# Fitting an antibody to a carrier domain from Flavobacteriales

The site on this carrier domain-containing protein from Flavobacteriales posed a mixed chemical problem. Its helices displayed hydrophobic side chains beside charged and amide groups, while a loop exposed polar backbone. An antibody Fv had to displace water from this surface and compensate for the hydrogen bonds lost in doing so.

Target sequence: MKIEHFCELLQQELNEKTTITPDTHFKELESYGSLSAVLVMQLVENRFDVSLNPRSFRSINTIDDLVGAIGKEKFD

Starting antibody: VH: EVQLVQSGAEVKKPGASVKVSCKASGYLETPYIFHWVRQAPGQGLEWIGGIVPVLDFTKYRRKFQGRVTMTADTSTSTVYMELSSLRSEDTAVYYCTRDRNPKGLGIFAYWGQGTLVTVSS VL: DVQVTQSPSSLSASVGDRVTITCRSSQSVLVIYGSSLLSWYLHKPGKAPQLLIYGASSRASGVPDRFSGSGSGTDFTLTISSLQPEDFATYYCLQSTPSINTFGQGTKVEIK

Predicted complex (target, then binder):
Amino acid sequence: MKIEHFCELLQQELNEKTTITPDTHFKELESYGSLSAVLVMQLVENRFDVSLNPRSFRSINTIDDLVGAIGKEKFD
Amino acid sequence: EVQLVQSGAEVKKPGASVKVSCKASGYLETPYIFHWVRQAPGQGLEWIGGIVPVLDFTKYRRKFQGRVTMTADTSTSTVYMELSSLRSEDTAVYYCTRDRNPKGLGIFAYWGQGTLVTVSS
Amino acid sequence: DVQVTQSPSSLSASVGDRVTITCRSSQSVLVIYGSSLLSWYLHKPGKAPQLLIYGASSRASGVPDRFSGSGSGTDFTLTISSLQPEDFATYYCLQSTPSINTFGQGTKVEIK
């Protein structure tokens, strides 16, 4: 899928009203909460078959960081 | 079996702080969500905030922002809630609760026994 | 902020009665993976709250089938089809979002 579409899926998953871009610091959004991290990791596993390490998730702050952890080759 | 065991009752003066513990059975490496909920006398249940220990992430209800801190100690499988600048209206039973599992969404399935915190002059 | 209002605030009923409690949210309840983020709890004095219903309509393990939940959008209902003596309690709905959780004010059910 394209990175832009992934941003749209993340916006939906986070229940975020504003547009999310690859350089958005999504953990700083008011909509981001305790359930959000679990939902993001589940979305990544479901769409890309990648199990993100929870400890590695601590260092992921932007969608670009997340794309790097998934693998850039898995995007169009 | 999931068990959540909380620390004992506390009596505090206004302006003090209280730290309540919640020891969980099992290991905190799974991204489970722990929540704190309170009930003041004659009042309903009130969600305070949550912590995801493995992610070192917390979120608090805006009302408590600045007065509450939630932490975890993975070596003892324990989560904590500290409430500062106590007032008489903070007198309540404080519960820890854990979300069902990573597949359960916003489902407070497991509860500690509760900790009575009394704030009096 | 989301506001969650239960009604009635209290009721009295006899053993065997059908009891209905409503939960209304100021905003449409989120549906994630086909599950509404709306749950119901039973709370008795001196005891921890107990999960009854999750996903608006799914009974938690060990919950008797006289308890049922329904609803969508902003309006949700908990039904007790035949009230038993052990059902004397206060009932709460909980609306969840990814970041914030909001309880209703509670409904106290008293047995005549």

Every statement about binding here was inferred from predicted structures, and nothing was measured. Numbering is sequential along each chain. Antibody residues are labelled heavy or light, and all others belong to the target. Each candidate was made from, and compared with, the baseline, the best design up to that point.

## Heavy Ile59 and light Ile30

The first candidate had isoleucine in place of both heavy Lys59, which hydrogen-bonded to the backbone of Glu30 and Tyr32, and light Leu30, which rested against Asn15. Predicted affinity was far lower, and no reliable complex emerged. An isoleucine side chain cannot donate hydrogen bonds, a plausible cause, although neither mutation was tested alone.

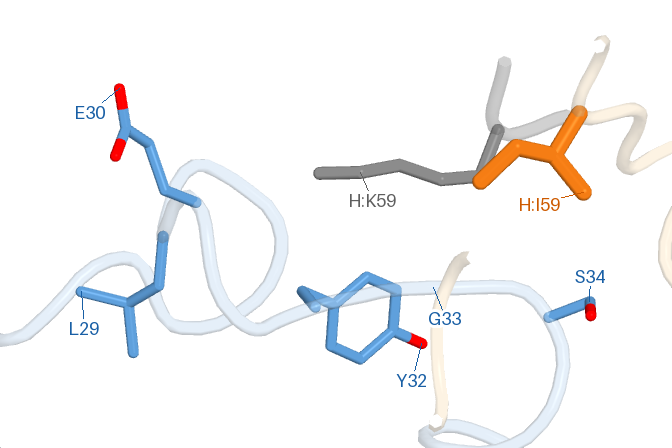
Isoleucine (orange) in place of heavy Lys59 (gray), with target residues including Glu30, Tyr32 and Gly33 (blue). In every panel, a dashed line is a polar contact in that particular model; the discussion ignores those that don't recur across predictions.

## Light Thr96

Threonine went in place of light Ser96, which had no consistent target contact. By the model, this candidate was more likely to bind, and it became the baseline. The threonine grazed Leu35, so its extra methyl group may have helped cover that hydrophobic side chain.

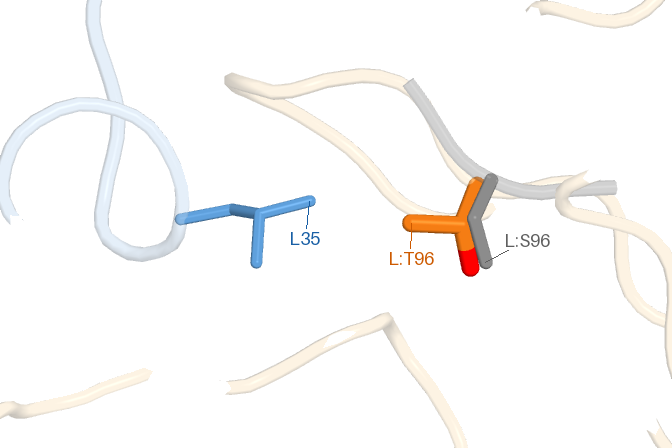
Threonine in place of light Ser96, near target Leu35.

## Heavy Asp55 and light Phe98

Aspartate in place of heavy Leu55 accompanied phenylalanine in place of light Pro98. The leucine had lain against Met41 and Pro54; the proline had touched Asn15, Ser36 and Leu39 and shared a backbone hydrogen bond with Leu35. Predicted affinity fell sharply, and the model found no convincing arrangement. Charge on a nonpolar patch, or bulk in a snug position, could have been responsible.

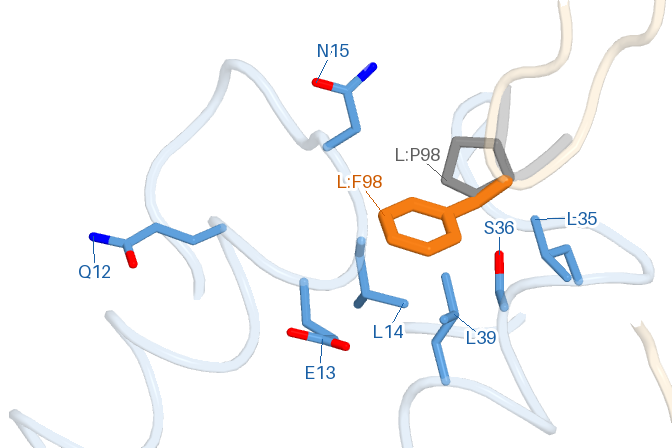
Phenylalanine in place of light Pro98, overlaid on the earlier pose near target Asn15, Leu35 and Leu39.

## Light Leu32 and light Phe97

This candidate put leucine in place of light Ile32, which contacted Leu39, and phenylalanine in place of light Thr97, which brushed Leu35. Predicted affinity was higher, and both were kept. The leucine still met Leu39, and the phenylalanine only skimmed Asn15 and Leu35. Elsewhere, heavy Leu105 settled onto Leu35, Val38 and Leu39, suggesting that the pair acted indirectly by repositioning CDR-H3.

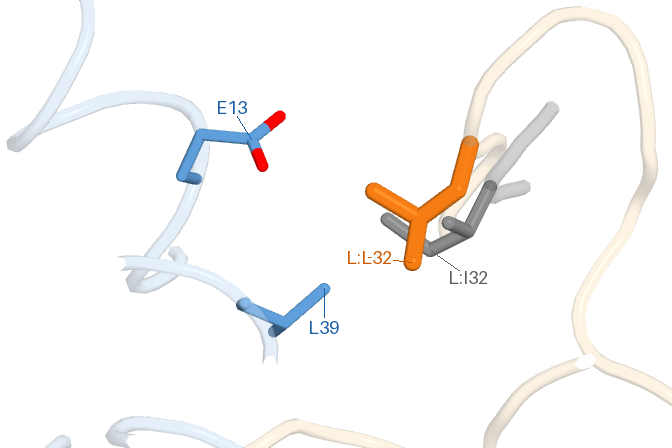
Leucine in place of light Ile32, near target Glu13 and Leu39.

## Light Tyr30 and light Thr31

Tyrosine went in place of light Leu30, and threonine in place of light Val31. Neither old residue steadily touched the target in this baseline. The model judged binding more likely, and both were carried forward. The tyrosine lay against Asn15 and hydrogen-bonded to the Glu13 backbone, while the threonine found no lasting contact. The reach of a hydroxyl-bearing ring may explain the gain, but the mutations were not separated.

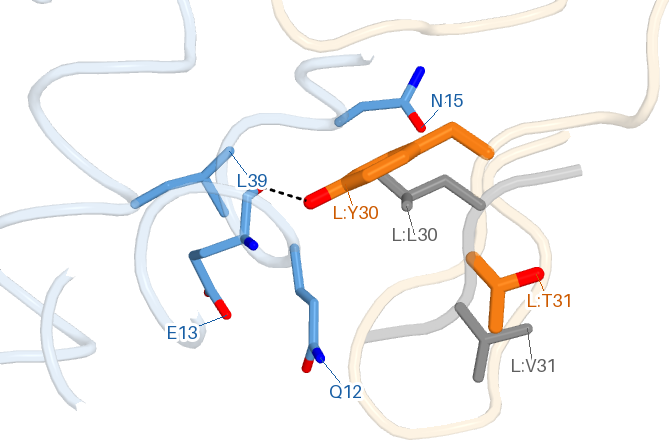
Tyrosine and threonine in place of light Leu30 and light Val31, with target Glu13 and Asn15.

## Heavy Ala106

Alanine was tried in place of heavy Gly106, which lightly touched Leu35. Predicted affinity was lower. Light Tyr33 gained a hydrogen bond to Gln42, but the alanine lacked steady contact and heavy Leu105 left its hydrophobic patch. Glycine's small size or flexibility probably let its neighbour sit there.

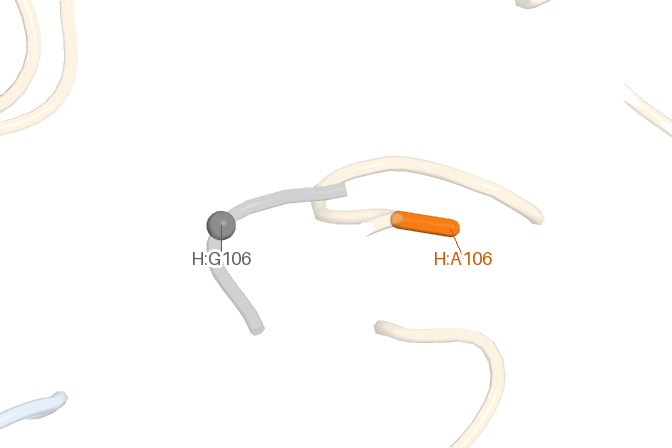
Alanine in place of heavy Gly106, with the earlier antibody overlaid on the new pose.

## Heavy Ser102 and heavy Ala106

Serine in place of heavy Pro102, which grazed Gln42, joined alanine in place of heavy Gly106, beside Leu35. By the model, binding was far less likely. The serine skimmed Val38 and Gln42, and heavy Leu105 again lost its packing. The drop exceeded that with alanine alone, perhaps because proline had stiffened the loop.

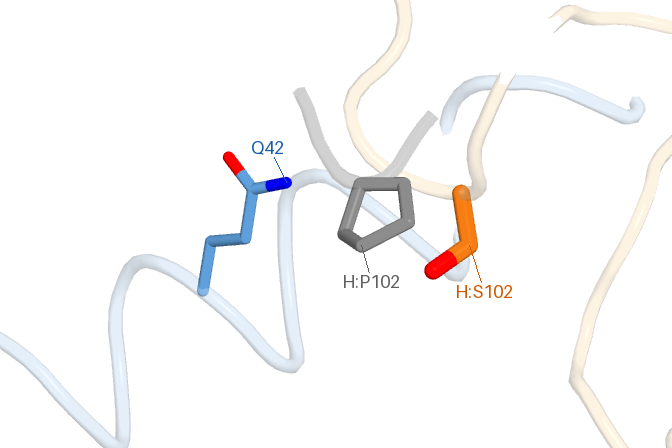
Serine in place of heavy Pro102, near target Gln42.

## Heavy Ser102 and heavy Glu109

Serine in place of heavy Pro102, beside Gln42, was next paired with glutamate in place of heavy Ala109, which had no regular target partner. Predicted affinity was much lower. The serine's contacts were faint, the glutamate made no steady ones, and light Tyr33 lost a hydrogen bond to Asn46. These small changes did not fully explain the result.

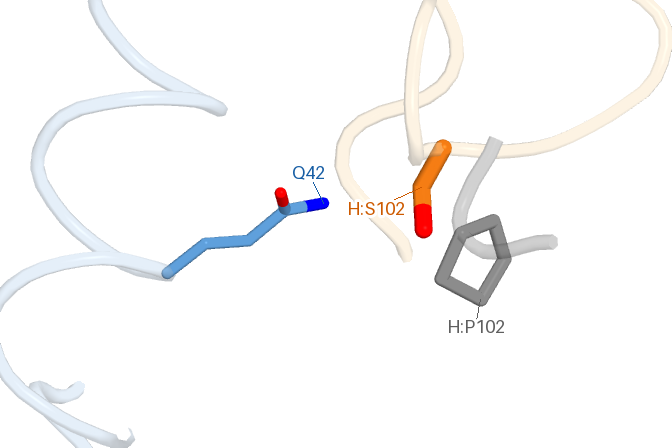
Serine in place of heavy Pro102, shown with target Gln42.

## Light Val31 and light Leu98

Valine returned in place of light Thr31, which lacked steady contact, and leucine went in place of light Pro98. The proline had touched Asn15 and Leu39, with backbone hydrogen bonds to Ser34 and Leu35. The model rated binding far less likely and could not place the antibody reliably. Earlier baselines had tolerated the valine, so suspicion fell on losing proline, whose ring may have held the backbone ready to bond.

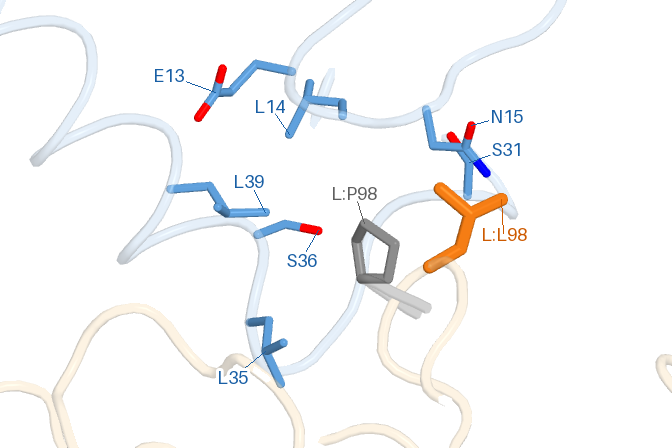
Leucine in place of light Pro98, overlaid on the earlier pose near target Asn15, Leu35 and Leu39.

## Heavy Gly103

Glycine went in place of heavy Lys103, which had no persistent target contact. Lower predicted affinity followed. The antibody shifted, gaining contacts that included glycine backbone hydrogen bonds to Ser34 and Leu35, but heavy Ile33 lost Ser34, Leu35 and Val38. The new bonds apparently did not repay the lost packing.

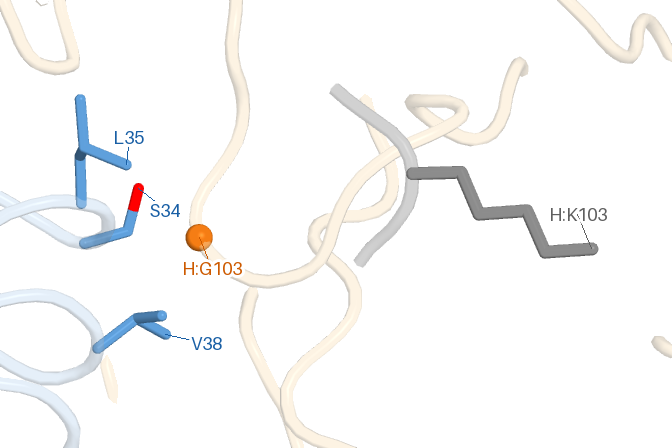
Glycine in place of heavy Lys103 near target Ser34, Leu35 and Val38, with the earlier antibody overlaid on the new pose.

## Heavy Glu101 and heavy Arg105

Glutamate in place of heavy Asn101, which brushed Val38, came with arginine in place of heavy Leu105, which covered Leu35, Val38 and Leu39. Predicted affinity was far lower. The glutamate lost contact and the arginine only grazed Leu35. Heavy Lys103 gained a salt bridge to Glu45, probably poor compensation for uncovering the hydrophobic patch.

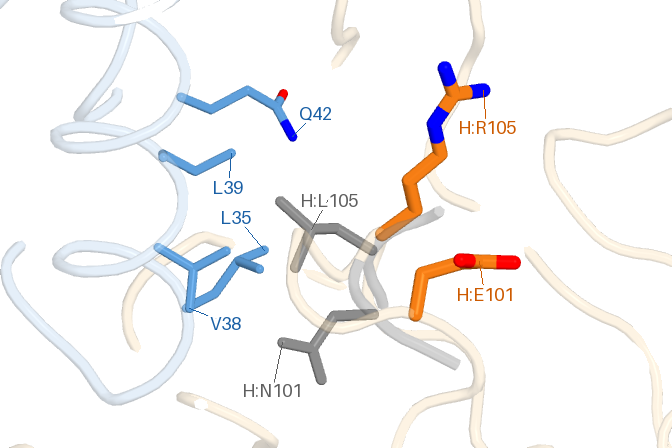
Glutamate and arginine in place of heavy Asn101 and heavy Leu105, with target Leu35, Val38 and Leu39.

## Heavy Trp55 and heavy Met57

Tryptophan went in place of heavy Leu55, which contacted target Met41, Pro54 and Phe57, and methionine in place of heavy Phe57, which lay across Tyr32, Gly33 and Ser34. This candidate was much less likely to bind, by the model, and yielded no trustworthy complex. Tryptophan may have been too large, or methionine a poor substitute for a flat ring.

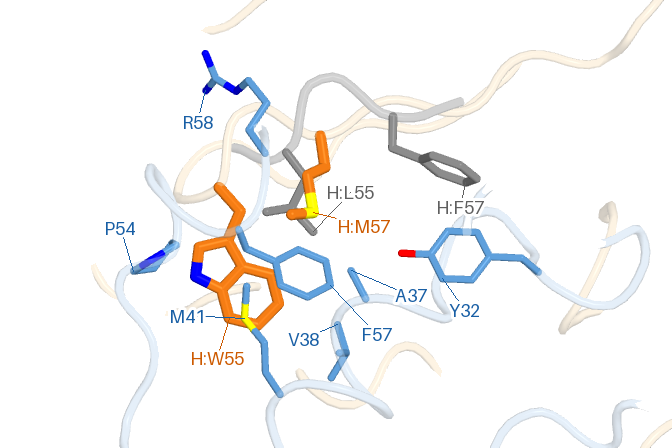
Tryptophan and methionine in place of heavy Leu55 and heavy Phe57, with target Tyr32, Met41 and Pro54.

## Heavy Ala53

Alanine was put in place of heavy Pro53, whose backbone hydrogen-bonded to Arg58. Predicted affinity dropped steeply. That bond faded to a marginal contact, and light Tyr33 lost its bond to Asn46. Proline had probably oriented its carbonyl toward the arginine.

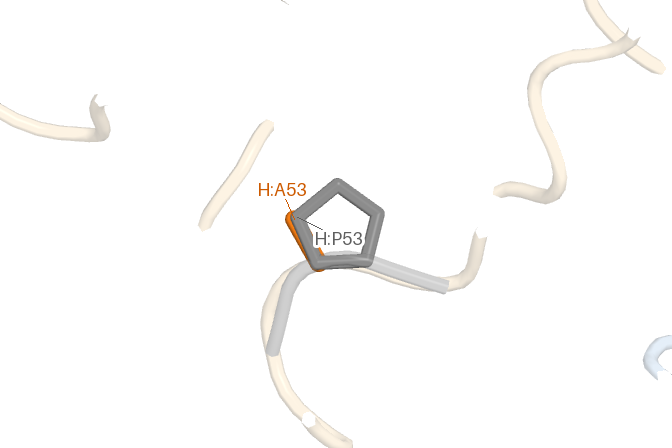
Alanine in place of heavy Pro53.

## Heavy Val51 and light Arg37

Valine in place of heavy Ile51, which skimmed Ser34, was combined with arginine in place of light Leu37, which skimmed Leu35. The model found binding far less likely. The valine kept its faint contact, the arginine had no steady one, and despite gains elsewhere, heavy Pro53 lost its bond to Arg58. A charge near Leu35 may have disturbed the fit.

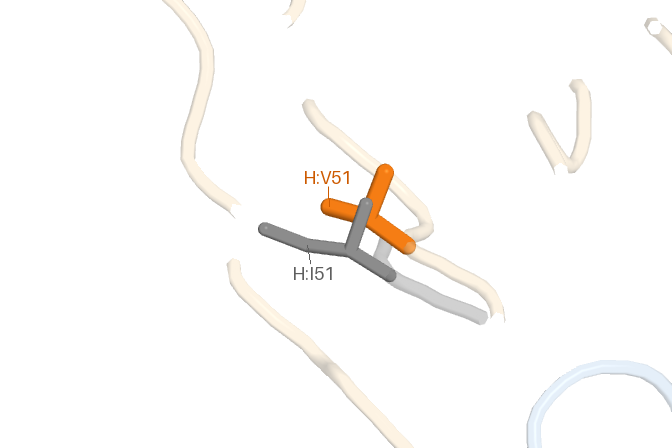
Valine in place of heavy Ile51.

## Heavy Val51

Valine in place of heavy Ile51, beside Ser34, was then tried alone. Predicted affinity was essentially unchanged, and the baseline kept isoleucine. The contacts were also unchanged, pointing to light Arg37 as the likely cause of the preceding loss.

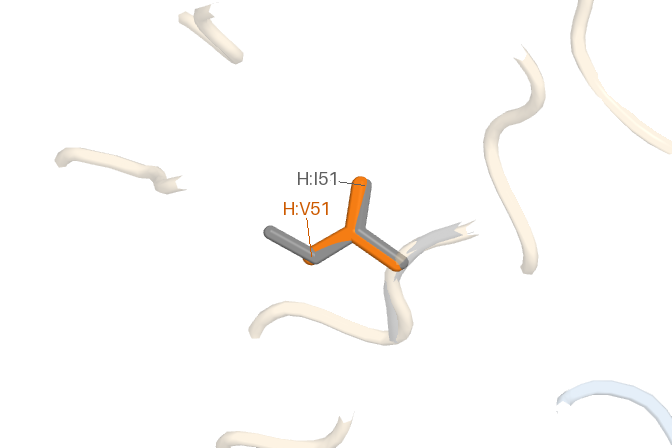
The site of valine in place of heavy Ile51.

## Light His33 and light Met96

Histidine went in place of light Tyr33, which hydrogen-bonded to Asn46, and methionine in place of light Thr96, by now seated against Leu35. Predicted affinity was lower. Neither new residue held a contact, and heavy Leu105 left its patch. Histidine may have been too short, or methionine too long.

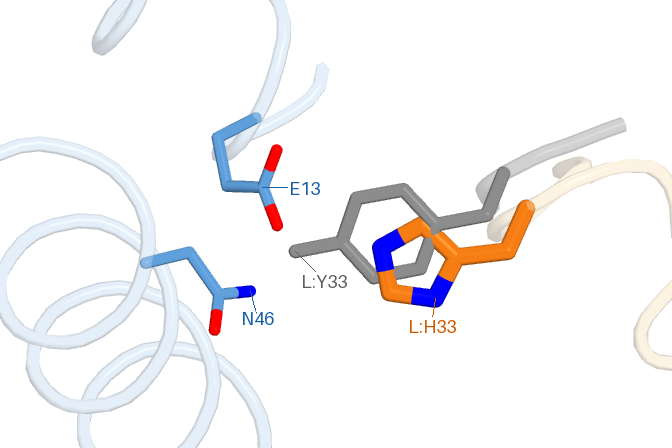
Histidine in place of light Tyr33, with target Glu13 and Asn46.

## The resulting antibody

The best design carried five mutations: light Tyr30, light Thr31, light Leu32, light Thr96 and light Phe97. Its predicted affinity was far higher than at the start, although its interface was modelled with only moderate confidence.

Final antibody: VH: EVQLVQSGAEVKKPGASVKVSCKASGYLETPYIFHWVRQAPGQGLEWIGGIVPVLDFTKYRRKFQGRVTMTADTSTSTVYMELSSLRSEDTAVYYCTRDRNPKGLGIFAYWGQGTLVTVSS VL: DVQVTQSPSSLSASVGDRVTITCRSSQSVYTLYGSSLLSWYLHKPGKAPQLLIYGASSRASGVPDRFSGSGSGTDFTLTISSLQPEDFATYYCLQTFPSINTFGQGTKVEIK

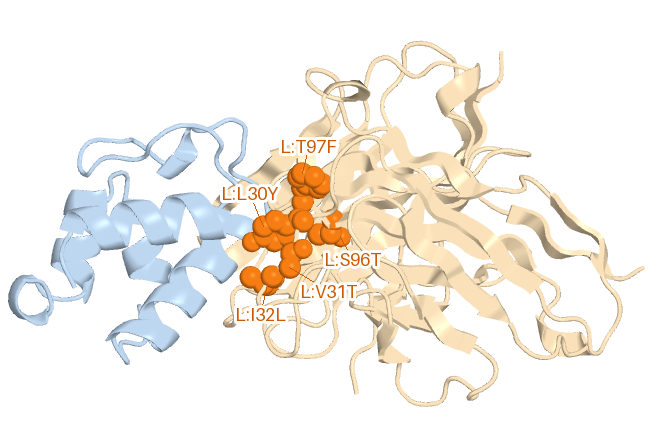
The final complex, with the target pale blue, the antibody pale orange and the mutated side chains as orange spheres.

The predictions favored uncharged, modestly sized side chains over target Leu35, Val38 and Leu39, supplied by heavy Ile33, heavy Leu105, light Leu32 and light Thr96. They also favored keeping aliphatic heavy Leu55 against Met41 and Pro54, and aromatic heavy Phe57 across the target's loop.

Polar groups were best matched by long side chains: heavy Lys59 and light Tyr30 for exposed backbone, and light Tyr33 for Asn46. Heavy Glu29 paired with Arg55 but was never varied. Loop shape appeared to depend on light Pro98, heavy Pro53, heavy Gly106 and probably heavy Pro102.

The predictions argued against replacing those prolines or that glycine, adding charge or excess bulk at the hydrophobic patches, and trading established packing for new polar bonds.